An aspartate on an exposed strand, flanked by methionines and other nonpolar side chains, distinguished the site addressed here on a bacterial PilZ domain-containing protein. The binder was a 125-residue nanobody. All structures and binding effects were model predictions, and experiments might show something different.

Target sequence: MTEERRREIRPESLNLLDYLVVDKEGKQGEYSMGRTINVSEGGVLIETHLPLALGQQVMLTMGLKDELVDVMGRVVHTKTVAERHQSGIEFFHVAQYDKKAISHYVKAFHKLYPETRNQPLY

Starting nanobody: EVQLLESGGGLVQPGGSLRLSCAASGRTSSLFSMGWFRQAPGKGREFVATIRVISGVTYYGDSVKGRFTISRDNSKNTAYLQMNSLRAEDTAVYYCAAAEYYSSDRYSEESYDYWGQGTQVTVSS

The predicted pose of the binder on its target:
């Protein structure tokens, strides 16, 4: 990955991320896509077409285009209005290497969507 | 149960390239990740690379980052390791590994449930 590729982040790629439902034993479940509404070093608020359940474990694929990482999280907040399902997800088990990728993504996201900086995550 | 079969090892000159393959068979629909470790003579097993089966996210050991690329063909249940700019220090037996479950320590051989027999890569002029 080069320095120049990080500088070319497109807006659409920053607010789309994949998630994989993972049970407590680590077994894979549903894989789908969500839209990032807001993000912090410790969690994300995503919007999905299908609802997620409180306490559910999900693995998020997030980061800048050439710096994607898997991040495990737990659904700690849900809100559904009509067809829109929003889920607040708290990260856990974040490896040290993954922390850099998350931080880069968070900084890039808030640079492109500055209105989100001082908003509550959930 | 999953069986792993490596291929593609051999003798190559410094600066050369090799592509390793690892075909998975058996109960492969449950695999979470596939990856590669290597063991040089007189040394322990070293993490080389891993790929998440569904997401395609890849991770590399520091010694190979930028030179090696792991990929996977889902239709064939096969992982590949493209090794470029090979050095004498890359000489080792390369082992394919696969994990059935998520583990937070992707770099540890203990996180992988299935192993191949290994394929020799020798980098020598």

Residues were numbered sequentially along each chain, without an antibody numbering scheme. In the starting model, binder R52 formed a salt bridge with that aspartate, target D70, while CDR1 lay against target Q28 and M59 and CDR3 reached from target G26 to D98. All substitutions were in the binder and were made on the current lead, the best design up to that point.

## Round 1: CDR3

S104->Y and Y107->M replaced residues that only grazed target H93 and Y97, respectively. The variant's affinity was estimated to be higher than that of the starting design, and it became the current lead. Y104 packed on target H93, M107 had no steady contact, and binder Y59 gained packing on target Y97. The larger ring at 104 plausibly covered surface beyond a serine's reach, although neither substitution was tested alone.

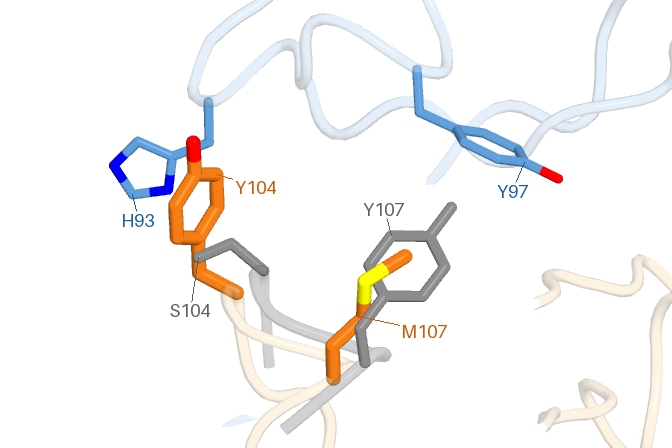
S104->Y and Y107->M near target H93 and Y97, with old side chains gray, new ones orange and target residues blue. In every panel, a dashed line is a polar contact in that particular model; the text follows the consensus of the predictions, so the two can differ.

## Round 2: CDR1 and CDR3

F32->L and Y101->N removed rings that packed on target Q28 and M59 and on target G26 and K27, respectively. Predicted engagement fell sharply, and the current lead was retained. The variant could not be placed reliably, so the loss of aromatic packing was only a possible cause.

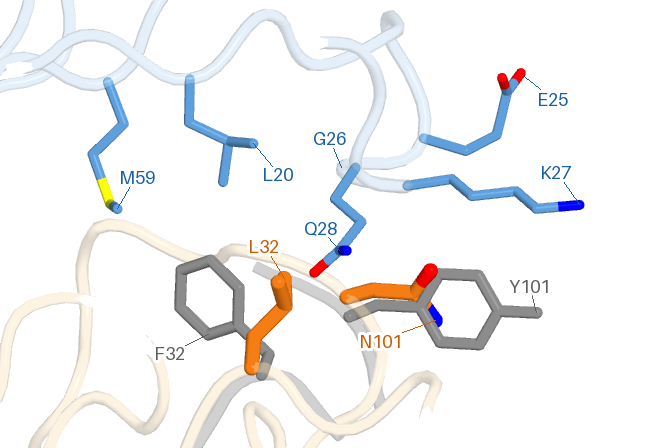
F32->L and Y101->N beside target G26, K27, Q28 and M59.

## Round 3: CDR2

S55->T added a methyl group to a residue hydrogen-bonded to target D70. The change seemed to help predicted binding and was carried forward. T55 kept the bond and also packed on target Y31, while binder F32 gained target L20 and binder R52 lost packing on D70. Threonine probably helped by adding nonpolar contact without giving up the hydroxyl.

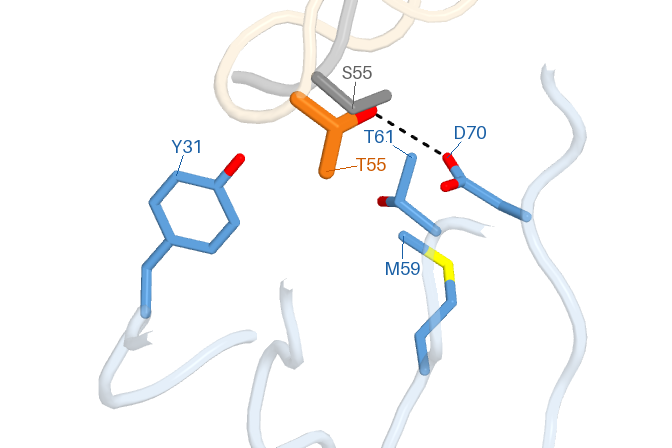
S55->T among target Y31, M59, T61 and D70.

## Round 4: CDR2

I54->V shortened a side chain that rested on target Q28 and Y31. Estimated affinity was close to that of the current lead, which was kept. V54 touched only Y31, suggesting that the Q28 contact contributed little.

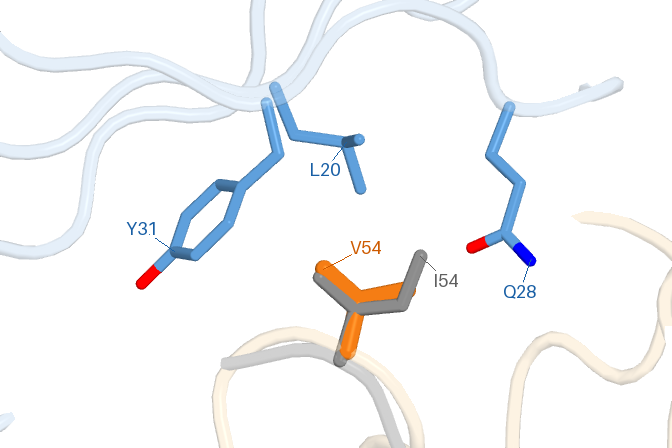
I54->V with target L20, Q28 and Y31.

## Round 5: CDR2 and CDR3

V57->H altered a residue packed on target L68, V69 and D70. It was paired with Y102->L, where the tyrosine contacted target G26, M59 and M72. Modelled engagement was reduced, and neither was adopted. L102 preserved the tyrosine's contacts, whereas H57 reached target D18 and T61 and kept only L68 of its former partners. The pose shifted, and binder T55 lost its bond to target D70. The bulkier, more polar histidine was the likelier cause, though it was not isolated.

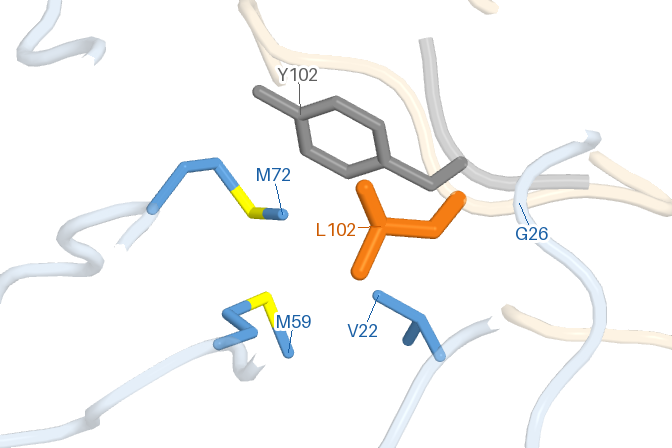
Y102->L with target V22, G26, M59 and M72.

## Round 6: CDR1

L31->I and F32->I affected a backbone hydrogen bond to target Q28 and packing on target L20, Q28 and M59, respectively. The pair appeared to hurt predicted binding badly and was discarded. I31 made no lasting contact, and I32 merely brushed Q28. Adjacent β-branched residues may have distorted the loop, and isoleucine lacked the reach of the ring.

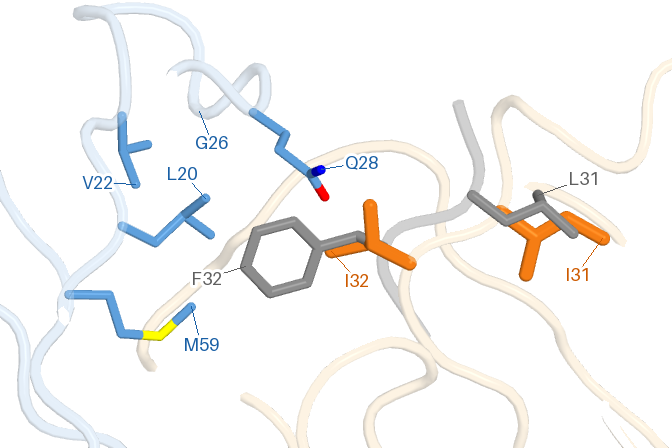
L31->I and F32->I near target L20, Q28 and M59.

## Round 7: CDR2

R52->Y and T55->G replaced the salt bridge to target D70 and the threonine that touched target D70 and Y31. Affinity was estimated to be far below that of the current lead, which stood. No dependable pose emerged, but the loss of both polar partners of D70 was a reasonable explanation.

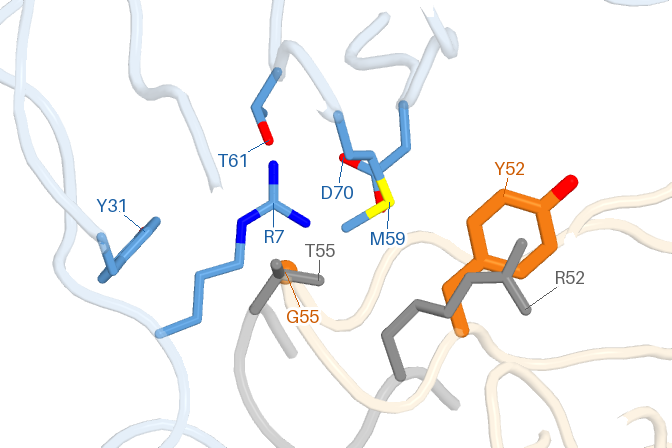
R52->Y and T55->G around target Y31, T61 and D70.

## Round 8: CDR2 and CDR3

R52->K changed the cation paired with target D70. Y102->I replaced a ring that packed on target G26, M59 and M72 and whose backbone bonded to G26. Predicted engagement improved, and the variant became the current lead.

The pose shifted. K52 kept the salt bridge, packed on D70 and hydrogen-bonded to target T61. I102 kept the backbone bond and packed on target L20, V22, K27, Q28, M59 and M72. Binder Y59 gained packing on target L68 and D70 and a hydrogen bond to D70, while binder T55 lost its own. The compact isoleucine may have settled better into this largely nonpolar patch, but the credit could not be divided between the substitutions.

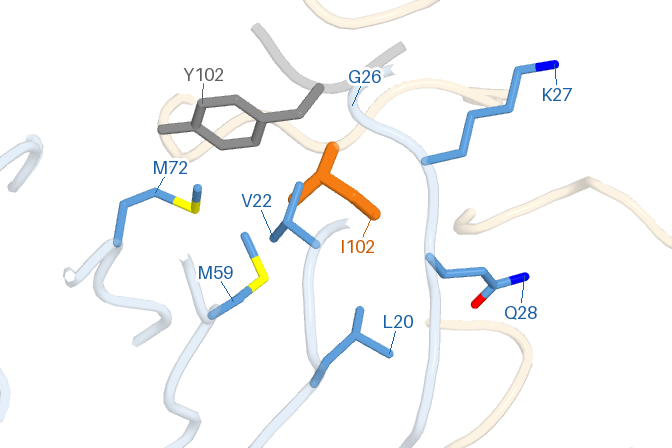
Y102->I among target L20, V22, G26, K27, Q28, M59 and M72.

## Round 9: CDR2 and CDR3

T55->G and Y101->T trimmed residues packed on target Y31 and on target E25 and K27, respectively. They seemed to do little to predicted binding and were not kept. Both new residues made only glancing contact, so these positions were apparently peripheral in this pose. In hindsight, that pointed toward F32->L in round 2 and R52->Y in round 7, although the background and the replacement at 101 differed.

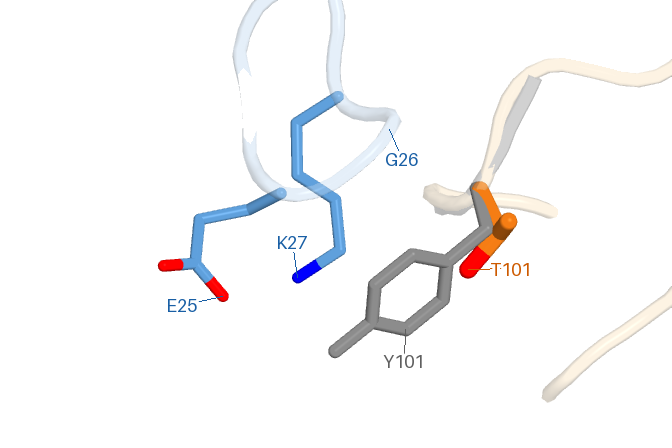
Y101->T beside target E25, G26 and K27.

## Round 10: CDR3

Y104->R replaced a ring now lying on target M72, H93, V94 and A95, and D105->L removed a hydrogen bond to target Y97. Estimated affinity was much lower, leaving the current lead in place. The model gave no trustworthy arrangement. A charge on a mostly nonpolar patch, the lost bond, or both could have been responsible.

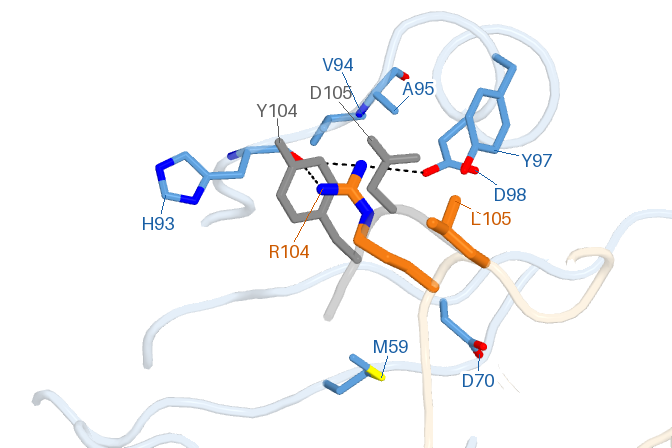
Y104->R and D105->L near target H93, V94, A95 and Y97.

## Round 11: CDR2

K52->N changed the lysine bound to target T61 and D70. Y59->W enlarged a ring that packed on target L68, V69 and D70 and bonded to D70. Computed engagement dropped steeply, and the pair was set aside. N52 offered D70 only a neutral hydrogen bond, W59 left L68 and V69 for target Y97 and D98, and binder L31 lost its bond to target Q28. The missing charge and added bulk may both have unsettled the interface.

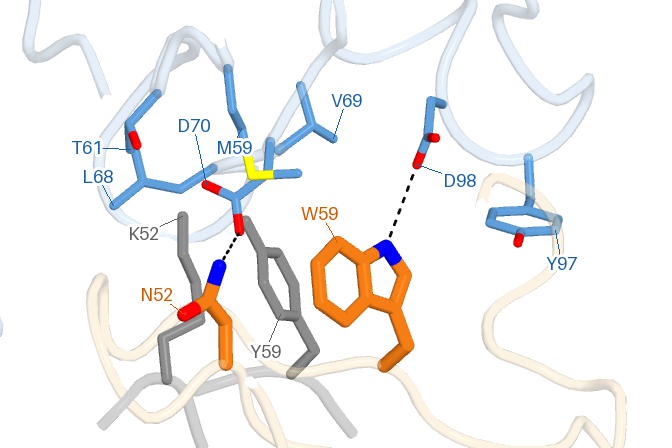
K52->N and Y59->W with target T61, L68, V69, D70, Y97 and D98.

## Round 12: CDR1 and CDR2

F32->L and I54->F replaced residues packed on target L20 and M59 and on target Y31, respectively. The changes appeared very harmful to predicted binding and were dropped. Both new side chains lay on target Q28 instead, binder L31 lost its backbone bond, and binder E100 lost its salt bridge to target K27. Every variant lacking F32 fared far worse, suggesting a need for the ring, though each carried a second substitution.

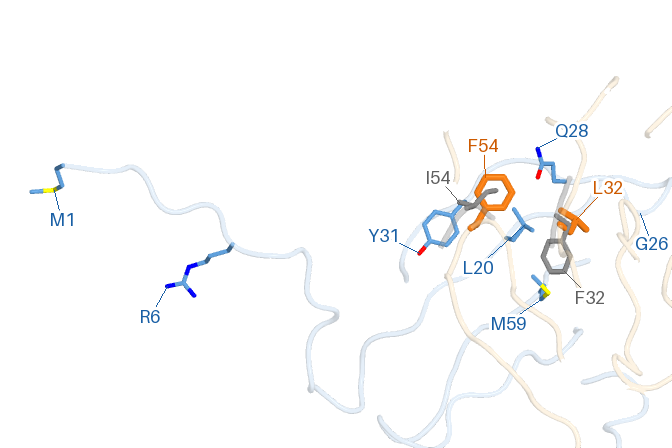
F32->L and I54->F near target L20, Q28, Y31 and M59.

## Round 13: CDR2

K52->T alone replaced the lysine that engaged target T61 and D70. Affinity was estimated to be lower than that of the current lead, which remained. T52 hydrogen-bonded to D70, but the salt bridge and the T61 bond were gone, as was binder Y59's bond to D70. This was the clearest evidence that a long, cationic side chain suited the position.

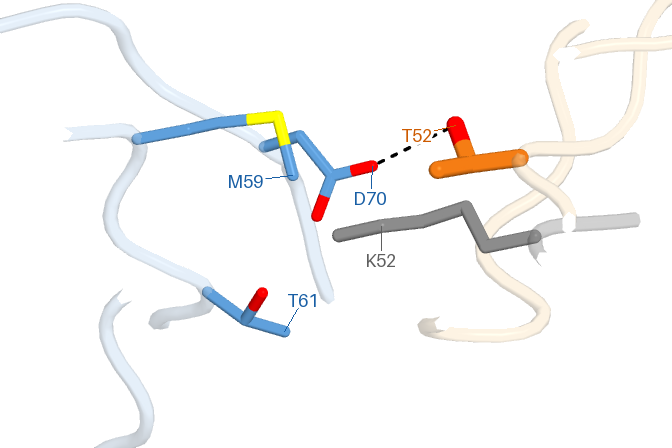
K52->T with target M59, T61 and D70.

## Round 14: CDR2 and CDR3

Y59->F and Y104->F removed hydroxyls from the rings lying on target L68 to D70 and on target M72 and H93 to A95, respectively. Predicted engagement was comparable, and the current lead was unchanged. Both phenylalanines kept the packing, though F59 lost the hydrogen bond to D70. The rings therefore seemed to matter more than the hydroxyls.

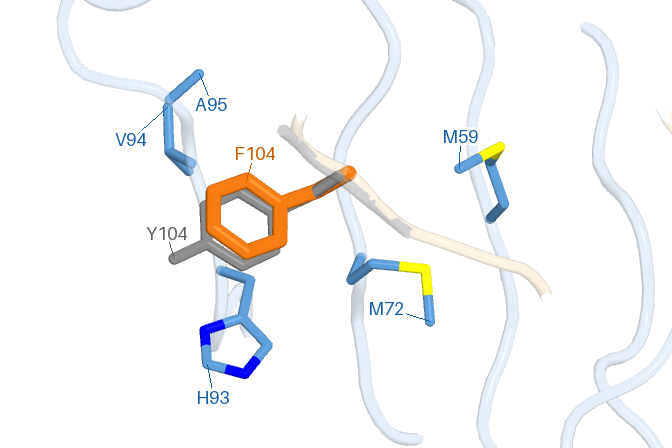
Y104->F against target M72, H93, V94 and A95.

## Round 15: CDR3

Y104->W enlarged the ring on target M72, H93, V94 and A95. The change seemed to leave predicted binding as it was and was not adopted. W104 kept all these contacts except V94, consistent with a patch that accepted various aromatics without rewarding extra size.

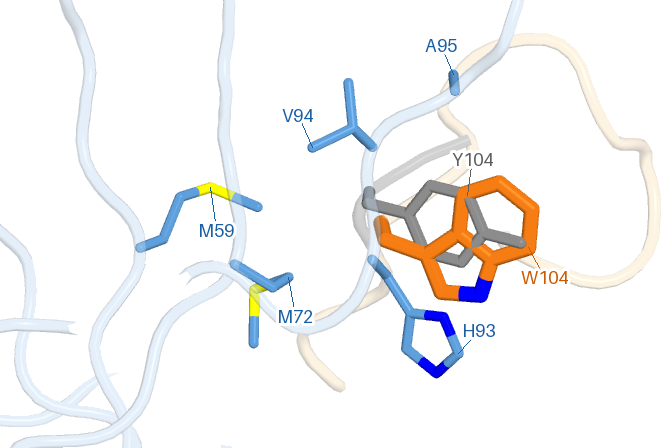
Y104->W against target M72, H93, V94 and A95.

## Round 16: CDR1 and CDR2

L31->Q altered the residue whose backbone bonded to target Q28, and Y59->D replaced the ring on target L68, V69 and D70. Estimated affinity fell far short of the current lead, and the variant was rejected. Its placement was unresolved, but an aspartate at 59 would have removed packing and could have repelled D70.

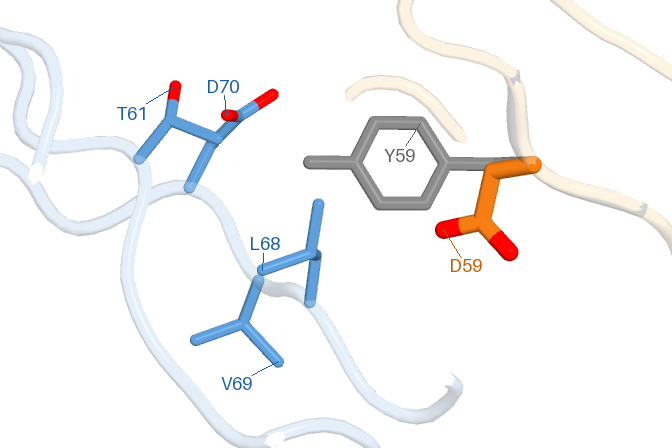
Y59->D overlaid on the earlier design's pose, with target T61, L68, V69 and D70.

## Round 17: CDR2 and CDR3

I54->L and D105->N were conservative changes to residues that packed on target Y31 and hydrogen-bonded to target Y97, respectively. Modelled engagement was greatly reduced, and neither was retained. No reliable pose was available, so contacts could not explain the size of the effect. Loss of β-branching at 54 or of charge at 105 remained possibilities.

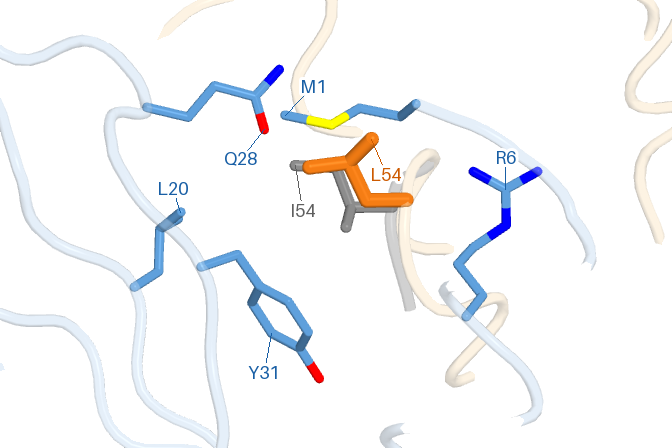
I54->L overlaid on the earlier design's pose, with target L20, Q28 and Y31.

## Round 18: CDR2 and CDR3

Y59->R replaced the ring on target L68 to D70, and R106->Y replaced an arginine that contacted target Y97 and formed a salt bridge with target D98. The pair seemed to hurt predicted binding severely, and the current lead was kept. In a shifted pose, R59 left the strand for Y97 and D98, Y106 scarcely reached Y97, and binder K52 lost target T61. Relocating the cation apparently did not compensate for the lost packing.

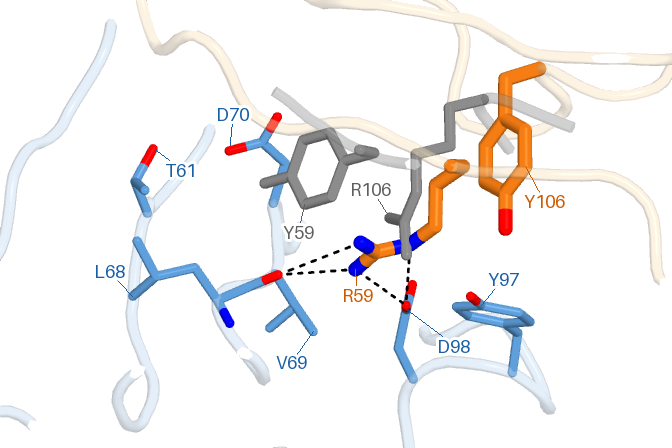
Y59->R and R106->Y with target L68, V69, D70, Y97 and D98.

## The final design and the target's preferences

The best design was that of round 8, carrying R52->K, S55->T, Y102->I, S104->Y and Y107->M. Its interface was modelled with confidence, and its predicted binding was far better than at the start.

Final nanobody: EVQLLESGGGLVQPGGSLRLSCAASGRTSSLFSMGWFRQAPGKGREFVATIKVITGVTYYGDSVKGRFTISRDNSKNTAYLQMNSLRAEDTAVYYCAAAEYISYDRMSEESYDYWGQGTQVTVSS

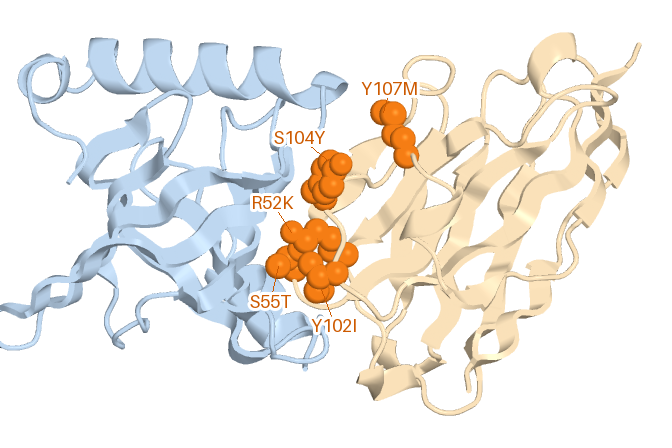
The whole final complex, with the target pale blue, the binder pale orange and side chains differing from the start as orange spheres.

The predictions favored a cation at binder position 52 facing target D70, surrounded by nonpolar packing. That packing came from isoleucine at 102 on target L20, V22, M59 and M72, phenylalanine at 32 on target L20 and M59, tyrosine or phenylalanine at 59 along target L68 to D70, and an aromatic at 104 over target H93 to A95. Binder L31, V57, D105 and R106 appeared best left in place, although they were changed only in pairs. Position 54 accepted isoleucine or valine, and positions 55 and 101 tolerated smaller residues in the final pose. The designs to avoid, by these predictions, were those that neutralized position 52, put a charge in place of the ring at 59 or 104, or exchanged F32 for an aliphatic residue.